Antibody mutations at the surface of a flavin reductase family protein

The target, a flavin reductase family protein from Actinomycetes: MSGALTPRVLRHAFGMFPSGVTAVCALIDDVPVGIAASSFVSVSIEPPLVSVCVAKTSTTWPVLRRAKQLGISVLSAEHGFVARALSSKTGNRFDCVSWESTTAGAVLVHGSALWLECNIQQEVDAGDHVIVVLTITSITSYPDIAPMVFHSSKFRKLEA

The starting antibody Fv: VH: EVQLVQSGAEVKKPGASVKVSCKASGYTFTSHFMHWVRQAPGQGLEWIGGIIVRDGKAFYRRKFQGRVTMTADTSTSTVYMELSSLRSEDTAVYYCAREGNTSNGWAYWGQGTLVTVSS VL: DVQVTQSPSSLSASVGDRVTITCRSSESIKYELGVPGVSWYLHKPGKAPQLLIYEIDDRASGVPDRFSGSGSGTDFTLTISSLQPEDFATYYCQQEFLGKYTFGQGTKVEIK

Predicted starting complex, target first:
């Protein structure tokens, strides 16, 4: 029993790794759709690739993946409510979120530290998740915006 | 330091409107939500609504929908709450509050504004 | 709208007592990331509310460690491990849901 790799043990262990939080969003039939992900990583410089992991049980990803262009927003230290809203199982996820869209339908969250406009390059089956690899087509940086940190299931900020 | 300074006490008759101001300083005004809360005599705290200062998008508790308007003026770093069709039960101390750190905790509050509605 | 109910509505206690206040929400709010936005405030007449606890169990800056929060699902608790003279006040829980907020009705802690 000691050392068993249960879901609870794994979630705790994964929470020890500090990460950022990204909002992955687009317009679908003119309605904003999005998820929050703590699994964002940079993958490649040439070509410019990033990835996020999406649970196979997500009811949002099948809708969101239809988008021509996806917006990825690196959430700020003050975006706790946005991260929670986009993680919610109920309610309107965008009701209290300030956002804008591109002509290709990417949705980008205002006040973020970084905006990426992306296209899906591939989806890789990985156990109970899919690794979504995306090509970056545009970058907008906001270097004065402090990013959010996710650690031990809590939203944190960097100490100055 | 972060400071929220509210306008002074008001006395109003039933049916009138009141507009309370909340002037912010010591932080980037457009990076935060502002909320309004009231406390009527002998009652608890009651959330009225909030505003996304950056774009002026406001959201209200259902019972105040149609009677309250929240606005922000970025040039003066001031948020306003206007409550119309006043009744005696609207007599309360009204507070503005800003979210604190990375989450929903409200560490910064205005000093409160007493609004009295009497005939 | 989410409803939030505190108990007890009032209590009498002495300096040094352990005090426990509970807060129940009408809905269990689950997020894939983060914890429910549950906060606790101290309020004295004539003063603005003071943040004690946020995100269930994080103490706000400058708040003594005798204050602690806990809970999950619909049930949350504020504990004062050893009541001090300055702690006689009214305590409010507050729950956030999608950017909207609800306060409990309050718990008045009075000197015995």
């Amino acid at each position: 029993m000691s050392g068993a790799l249960t879901p609870r043990v794994l979630r705790h262990a994964f929470g020890m790794f500090p990460s950022g939080v990204t909002a992955v969003c687009a317009l679908i039939d003119d309605v904003p759709v999005g998820i929050a992900a703590s699994s964002f990583v940079s993958v490649s410089i040439e070509p410019p690739l990033v990835s996020v992991c999406v649970a196979k049980t997500s009811t949002t990803w099948p809708v969101l993946r239809r988008a021509k262009q996806l917006g990825i927003s690196v959430l700020s230290a003050e975006h706790g409510f946005v991260a929670r809203a986009l993680s919610s199982k109920t309610g309107n996820r965008f009701d209290c979120v300030s956002w804008e869209s591109t002509t290709a339908g990417a949705v980008l969250v205002h006040g973020s530290a970084l905006w990426l406009e992306c296209n899906i390059q591939q989806e890789v089956d990985a156990g109970d998740h899919v690794i979504v690899v995306l090509t970056i087509t545009s970058i907008t940086s906001y270097p004065d915006i402090a990013p959010m940190v996710f650690h031990s299931s809590k939203f944190r900020k960097l100490e100055a | 330091e972060v400071q929220l300074v509210q306008s002074g006490a008001e006395v109003k008759k039933p049916g009138a409107s009141v507009k309370v101001s909340c002037k912010a300083s010591g932080y980037t005004f457009t990076s935060h939500f502002m909320h309004w809360v009231r406390q009527a005599p002998g009652q608890g705290l009651e959330w009225i609504g909030g505003i996304i200062v950056r774009d002026g998008k406001a959201f209200y508790r259902r019972k105040f929908q149609g009677r309250v308007t929240m606005t922000a003026d970025t040039s003066t770093s001031t948020v306003y709450m206007e409550l119309s069709s006043l009744r005696s039960e609207d007599t309360a101390v009204y507070y503005c509050a800003r979210e604190g750190n990375t989450s929903n905790g409200w560490a910064y509050w205005g000093q409160g504004t007493l609004v009295t509605v009497s005939s | 709208d989410v409803q939030v109910t505190q108990s007890p509505s009032s209590l009498s206690a002495s300096v040094g007592d352990r005090v426990t206040i509970t807060c129940r929400s009408s809905e269990s709010i689950k997020y894939e990331l983060g914890v429910p936005g549950v906060s606790w405030y101290l309020h004295k007449p004539g003063k603005a509310p003071q943040l004690l606890i946020y995100e269930i169990d994080d103490r706000a800056s400058g708040v003594p460690d005798r204050f602690s929060g806990s809970g999950s699902g619909t049930d949350f608790t504020l504990t004062i491990s050893s009541l001090q003279p300055e702690d006689f006040a009214t305590y409010y829980c507050q729950q956030e849901f999608l950017g909207k907020y609800t306060f409990g009705q309050g718990t008045k802690v009075e000197i015995k």

Residues are numbered sequentially along each chain. H: and L: mark the antibody's heavy and light chains, and residues without a prefix belong to the target.

The site includes a helix bearing Phe81, Arg84, Ala85 and Ser87, strands bearing Ala36, Ala37, Phe150, Lys154 and Phe155, and neighbouring loops. The light chain meets the helix and strands, while the heavy chain reaches Phe81 and loop residues such as Glu78, Cys96 and His110.

Each round mutates the best design so far, called the parent sequence. Every structure, gain, loss and neutral effect here is computed rather than measured.

Q: In round 1, L:L33A shortens a CDR-L1 leucine that rests against Ala36, Ala37, Phe150 and Phe155 and hydrogen-bonds through its backbone to Ser87. Good or bad for binding?

A: Bad, by prediction, so the leucine stays. The mutant cannot be placed reliably on the target, leaving its contacts unknown. A methyl group is probably too small to fill this hydrophobic patch.

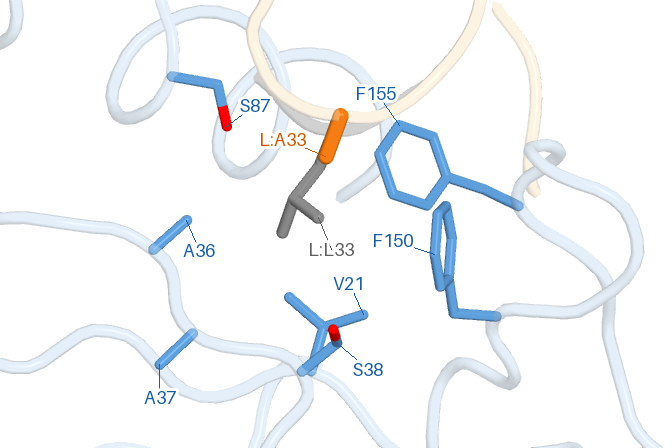
L:L33A is shown among Ala36, Ala37, Phe150 and Phe155, with the old side chain gray, the new one orange and target residues blue. Here and below, any dashes link polar atoms that lie close in one sampled model; the discussion ignores those that don't recur across predictions.

Q: Round 2 tries L:E96R + L:L98Y in CDR-L3. L:Glu96 forms a salt bridge with Arg84, and L:Leu98 lies against Ala85 and Gly91. Is binding lower or higher?

A: Predicted binding is lower, and the pair is dropped. L:Tyr98 contacts Thr90 and Gly91, with a hydrogen bond to Thr90, but L:Arg96 puts a positive charge beside Arg84. Turning attraction into repulsion is the likely cost, although the mutations are not tested separately.

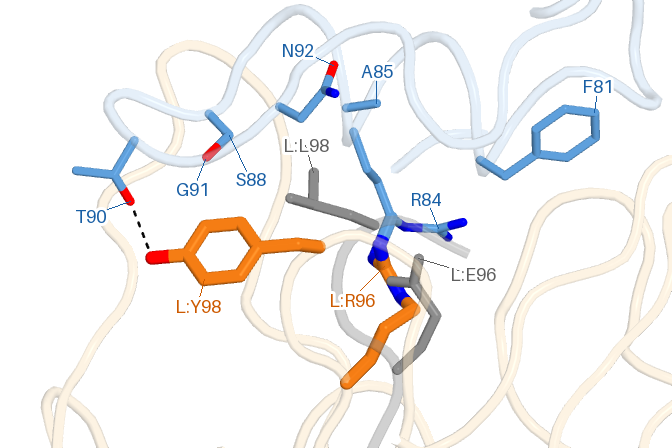
L:E96R + L:L98Y are shown with Arg84, Ala85, Thr90 and Gly91.

Q: In round 3, H:D55K reverses the charge of a CDR-H2 aspartate that hydrogen-bonds to Ser98. Is binding lost?

A: No, it is predicted to be preserved, and the parent sequence stands. H:Lys55 forms a salt bridge with Glu100 and leans on His110, plausibly making up for the lost hydrogen bond.

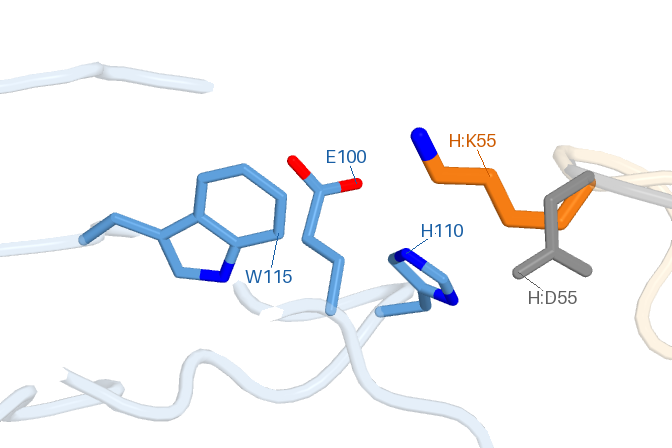
H:D55K is shown near Glu100 and His110, with the old binder overlaid on the new pose.

Q: Round 4 brings L:G34N + L:G99E. L:Gly34 only grazes Phe150, Ser153 and Phe155, and L:Gly99 just reaches Cys96. Good or bad for binding?

A: Very bad, in the prediction, and both glycines stay. No dependable bound arrangement emerges to explain why. The added side chains may crowd the interface or disturb loop shapes that glycine allows, and either mutation could be responsible.

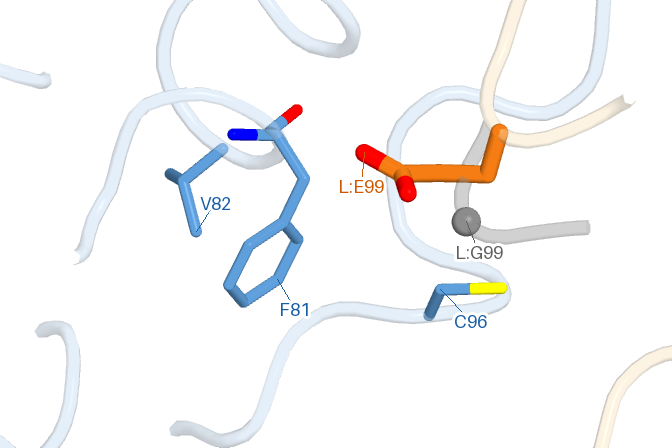
L:G99E is shown with Phe81, Val82 and Cys96.

Q: Round 5 combines H:R54K + H:N104S. H:Arg54 lies against His110, while H:Asn104 in CDR-H3 has only marginal contact with Arg84. Is binding lower or higher?

A: Neither; computed binding is essentially the same, and the pair is not kept. Both replacements retain those contacts, and elsewhere H:Asn101 meets Glu78 and H:Thr102 meets Phe155. Conserving charge at one position and polarity at the other probably disturbs little.

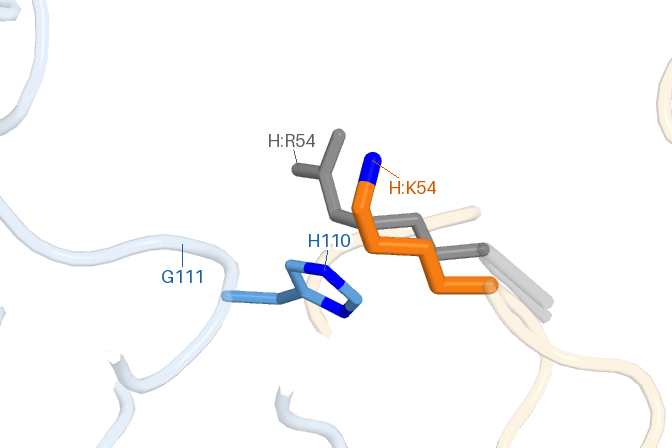
H:R54K is shown beside His110 and Gly111.

Q: Round 6 applies L:E55Y + L:D57G to CDR-L2. L:Glu55 forms a salt bridge with Arg84 and meets Lys154 through packing and a backbone hydrogen bond, while L:Asp57 pairs with the charge of Lys154. Is binding lost?

A: Yes, predicted binding declines, so the parent sequence stays. L:Tyr55 still touches Lys154, but L:Gly57 has no stable contact. L:Val35 also loses Lys154, and L:Asp58 loses its salt bridge to Arg156. Removing acidic side chains probably spoils the match with this basic surface.

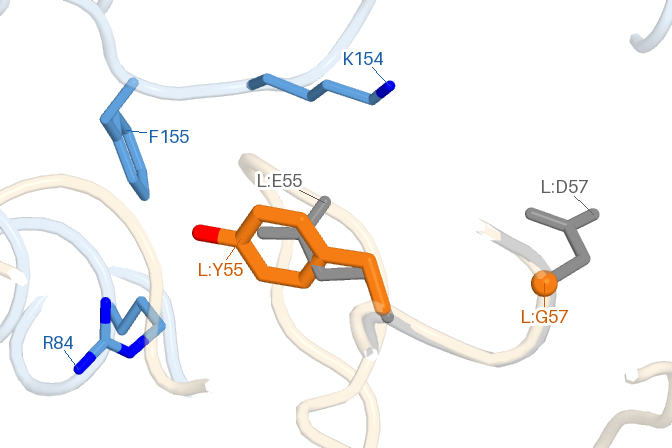
L:E55Y + L:D57G are shown with Arg84, Lys154 and Phe155, the old binder overlaid on the new pose.

Q: Round 7 tries L:V35W + L:E55Y. L:Val35 sits against Lys154, and L:Glu55 engages both Lys154 and Arg84. Good or bad for binding?

A: Neither good nor bad, as modelled, and the pair is set aside. L:Trp35 contacts Ser153 and Lys154, bonding backbone to backbone with Ser153. L:Tyr55 lies against Lys154 and Phe155 and hydrogen-bonds to the Phe155 backbone. These gains may offset the lost Arg84 salt bridge and a lost bond from L:Leu33 to Ser87. The tyrosine also appears in round 6, so the result evidently depends on what accompanies it.

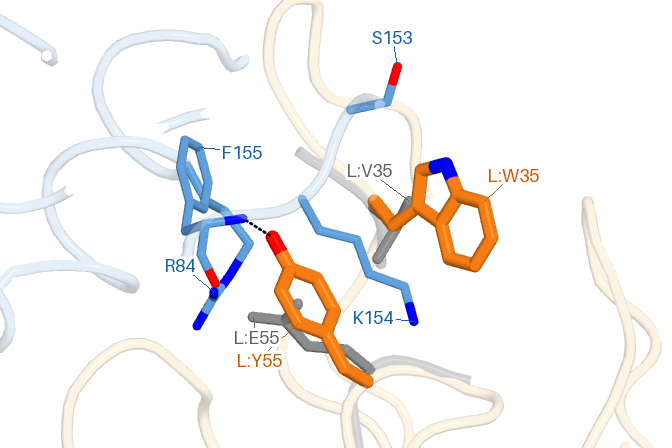
L:V35W + L:E55Y are shown with Arg84, Ser153, Lys154 and Phe155.

Q: In round 8, H:F59N puts a small amide in place of a CDR-H2 ring that rests on Cys96. Is binding lower or higher?

A: Neither; it is predicted to be about the same, and the parent sequence continues. H:Asn59 still reaches Cys96, suggesting that this contact does not need an aromatic ring.

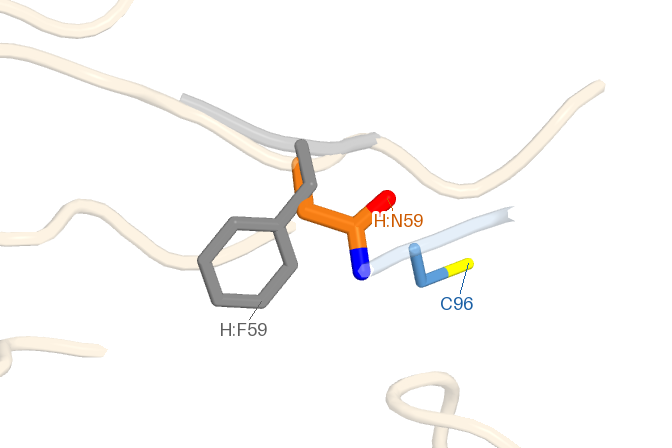
H:F59N is shown beside Cys96, with the old binder overlaid on the new pose.

Q: In round 9, L:L98F replaces the leucine lying against Ala85 and Gly91 with an aromatic residue. Is binding lost?

A: No, predicted binding is gained, and the mutation enters the parent sequence. L:Phe98 keeps both contacts and adds Ser88, while L:Glu55 picks up Phe155 and H:Glu99 meets Glu78. The broader ring probably covers more surface where the helix gives way to a loop. The similar tyrosine in round 2 may have been held back by its hydroxyl or by the accompanying L:Arg96.

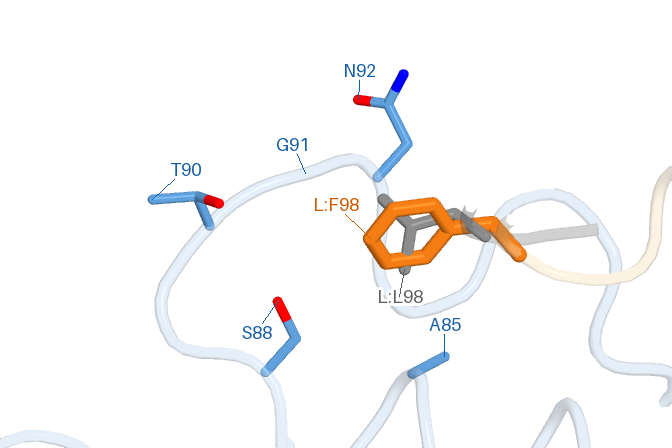
L:L98F is shown with Ala85, Ser88 and Gly91.

Q: Round 10 introduces H:T28R + H:K57E. H:Thr28 in CDR-H1 scarcely reaches Asp144, and H:Lys57 in CDR-H2 rests on Ser98. Good or bad for binding?

A: Bad, by computation, and neither is kept. H:Arg28 gains a salt bridge with Asp144, H:Glu57 lies against His110, and H:Asp55 loses its hydrogen bond to Ser98. A new negative charge near H:Asp55 may unsettle the loop, though the loss cannot be assigned to one mutation.

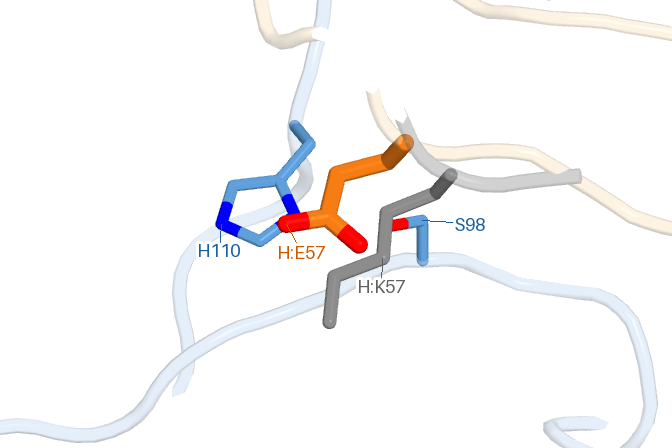
H:K57E is shown with Ser98 and His110.

Q: In round 11, L:E96W replaces the glutamate that touches Phe81 and forms a salt bridge with Arg84. Is binding lower or higher?

A: Lower, as predicted by the modelling, so the glutamate stays. L:Trp96 spreads across Phe81, Arg84, Ala85 and Cys96 but cannot make the salt bridge. Together with round 2, this suggests that a negative partner for Arg84 matters more here than extra bulk.

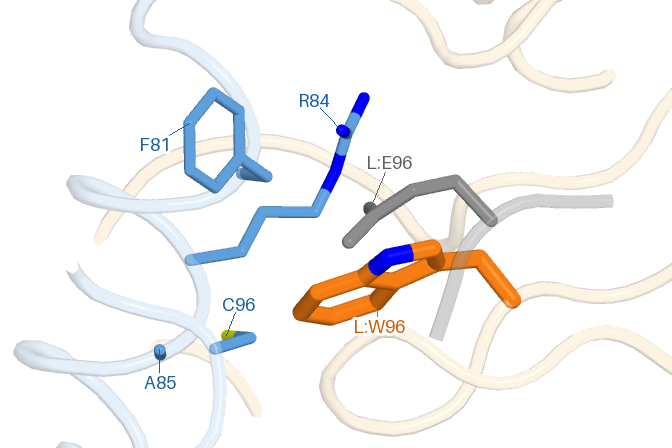
L:E96W is shown among Phe81, Arg84, Ala85 and Cys96.

Q: Round 12 tries H:E99L + L:K30E. H:Glu99 in CDR-H3 forms a salt bridge with Lys157 and sits against the like-charged Glu78. L:Lys30 in CDR-L1 brushes Ser87, Ser88 and Lys89. Is binding lost?

A: No, there is a large predicted gain, and both mutations join the parent sequence. H:Leu99 rests on Glu78, while L:Glu30 remains at the fringe of the same residues as before. In CDR-H2, H:Ile52 meets His110, H:Arg54 hydrogen-bonds to the Ser112 backbone, and H:Asp55 trades Ser98 for the Gly111 backbone. Ending the repulsion with Glu78 plausibly outweighs losing the salt bridge, and L:Glu30 may better suit nearby Lys89. Neither mutation is tested alone, so the gain belongs to the pair.

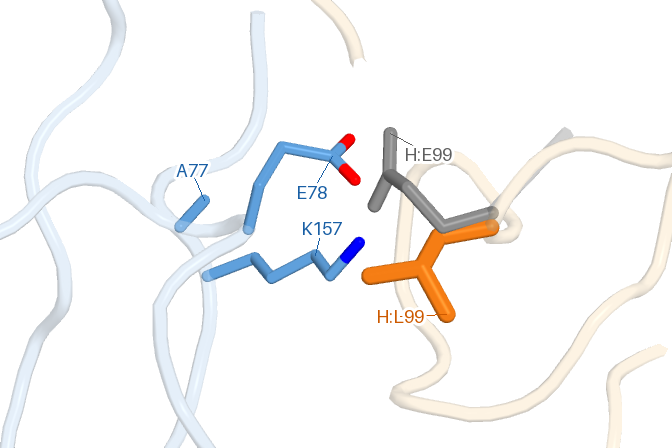
H:E99L is shown with Ala77, Glu78 and Lys157.

Q: In round 13, L:G37Q adds a side chain to a CDR-L1 position that only skims Arg84. Good or bad for binding?

A: Neither, in the prediction, and the glycine stays. L:Gln37 settles against Arg84 and L:Asp58 gains packing with Lys154, but these contacts apparently bring little net benefit.

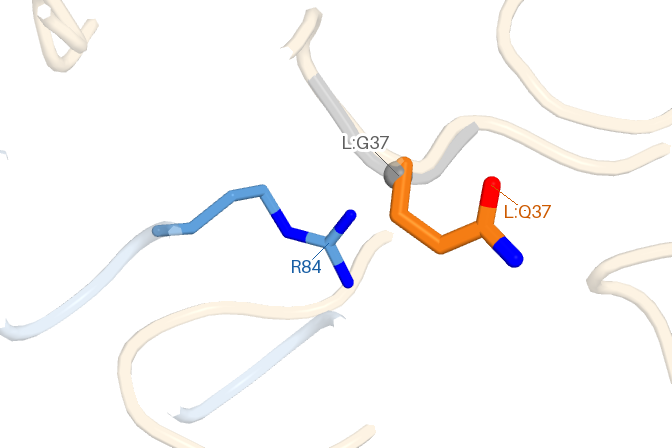
L:G37Q is shown beside Arg84.

Q: Round 14 combines H:N104S + L:V35D. H:Asn104 now hydrogen-bonds to the Phe155 backbone, and L:Val35 lies against Lys154. Is binding lower or higher?

A: Computed binding is lower, and the pair is dropped. H:Ser104 hardly reaches Phe155. L:Asp35 makes backbone hydrogen bonds to Arg84 and Ser153 but no longer rests on Lys154. Heavy-chain hydrogen bonds also rearrange, and the one from H:Ser31 to Asp144 disappears. H:N104S is part of a neutral pair in round 5, before the asparagine has its bond to Phe155. The cost may therefore come from losing that bond, replacing the nonpolar valine, or both.

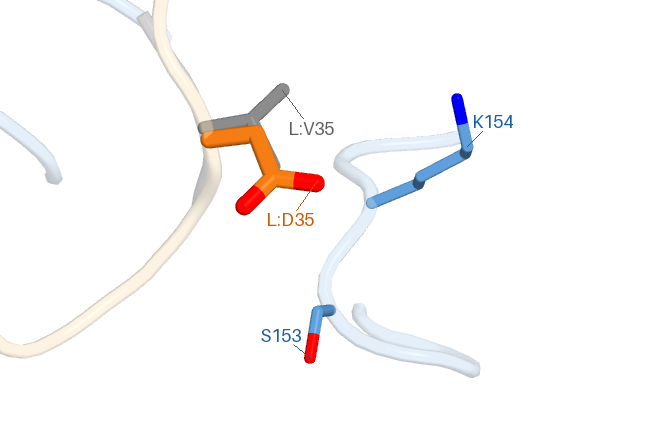
L:V35D is shown with Ser153 and Lys154.

Q: In round 15, L:G99V enlarges a CDR-L3 glycine in faint contact with Phe81 and Cys96. Is binding lost?

A: No, it is expected to be preserved, and the parent sequence is unchanged. L:Val99 fits against Phe81, Asp95 and Cys96, while L:Lys100 loses Cys96 and H:Arg54 loses Gly111 and Ser112. Gains and losses seem to cancel. Whatever causes the decline in round 4, this position does not appear to demand glycine.

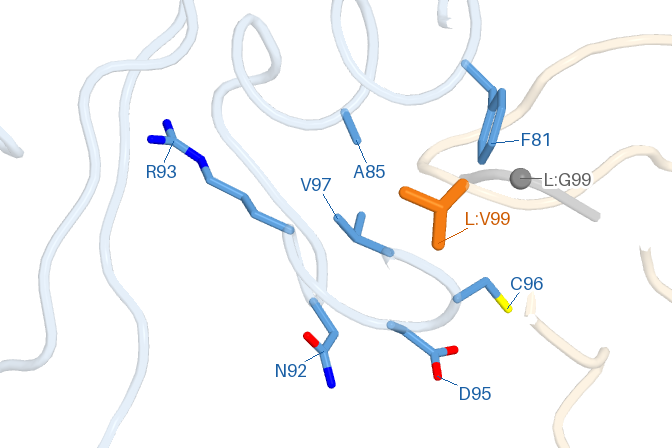
L:G99V is shown with Phe81, Asp95 and Cys96.

Q: Round 16 tries H:F33M + L:G37S. H:Phe33 in CDR-H1 lies across Glu78, His79 and Phe81, and L:Gly37 grazes Arg84. Good or bad for binding?

A: Neither good nor bad, as computed, and the pair is not adopted. H:Met33 keeps the Phe81 contact and hydrogen-bonds through its backbone to Glu78, while L:Ser37 remains marginal. Methionine seems an adequate hydrophobic stand-in for the ring.

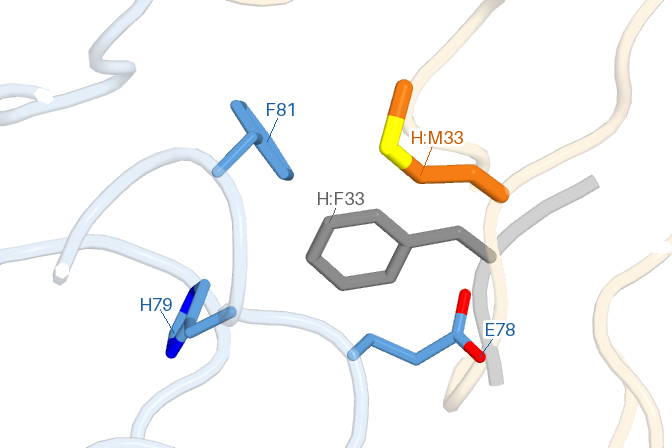
H:F33M is shown with Glu78, His79 and Phe81.

The best design of the series carries H:E99L + L:K30E + L:L98F. Its interface is modelled with confidence, and its predicted binding is far better than that of the start.

Its sequence: VH: EVQLVQSGAEVKKPGASVKVSCKASGYTFTSHFMHWVRQAPGQGLEWIGGIIVRDGKAFYRRKFQGRVTMTADTSTSTVYMELSSLRSEDTAVYYCARLGNTSNGWAYWGQGTLVTVSS VL: DVQVTQSPSSLSASVGDRVTITCRSSESIEYELGVPGVSWYLHKPGKAPQLLIYEIDDRASGVPDRFSGSGSGTDFTLTISSLQPEDFATYYCQQEFFGKYTFGQGTKVEIK

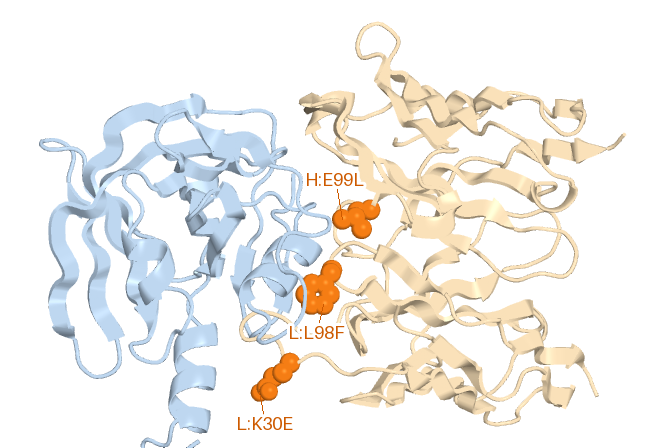
The whole final complex is shown with the target pale blue, the antibody pale orange and the side chains of H:E99L + L:K30E + L:L98F as orange spheres.

What does this target want from a binder? The predictions favor substantial hydrophobic side chains at L:Leu33, against Ala36, Ala37, Phe150 and Phe155, and at L:Phe98, against Ala85, Ser88 and Gly91. They favor acidic partners for the basic residues, above all L:Glu96 for Arg84, along with an acidic CDR-L2 facing Lys154. As a pair, they strongly favor uncharged H:Leu99 beside Glu78 and acidic L:Glu30 near Lys89.

The predictions leave room for methionine in place of H:Phe33, asparagine for H:Phe59, lysine for H:Asp55, glutamine or serine for L:Gly37, and valine for L:Gly99. They argue against trimming L:Leu33 to alanine, trading the charge of L:Glu96 for bulk, or putting asparagine and glutamate at L:Gly34 and L:Gly99 together. More broadly, they favor keeping like charges apart, and they reward added contacts only when little of value is given up to make them.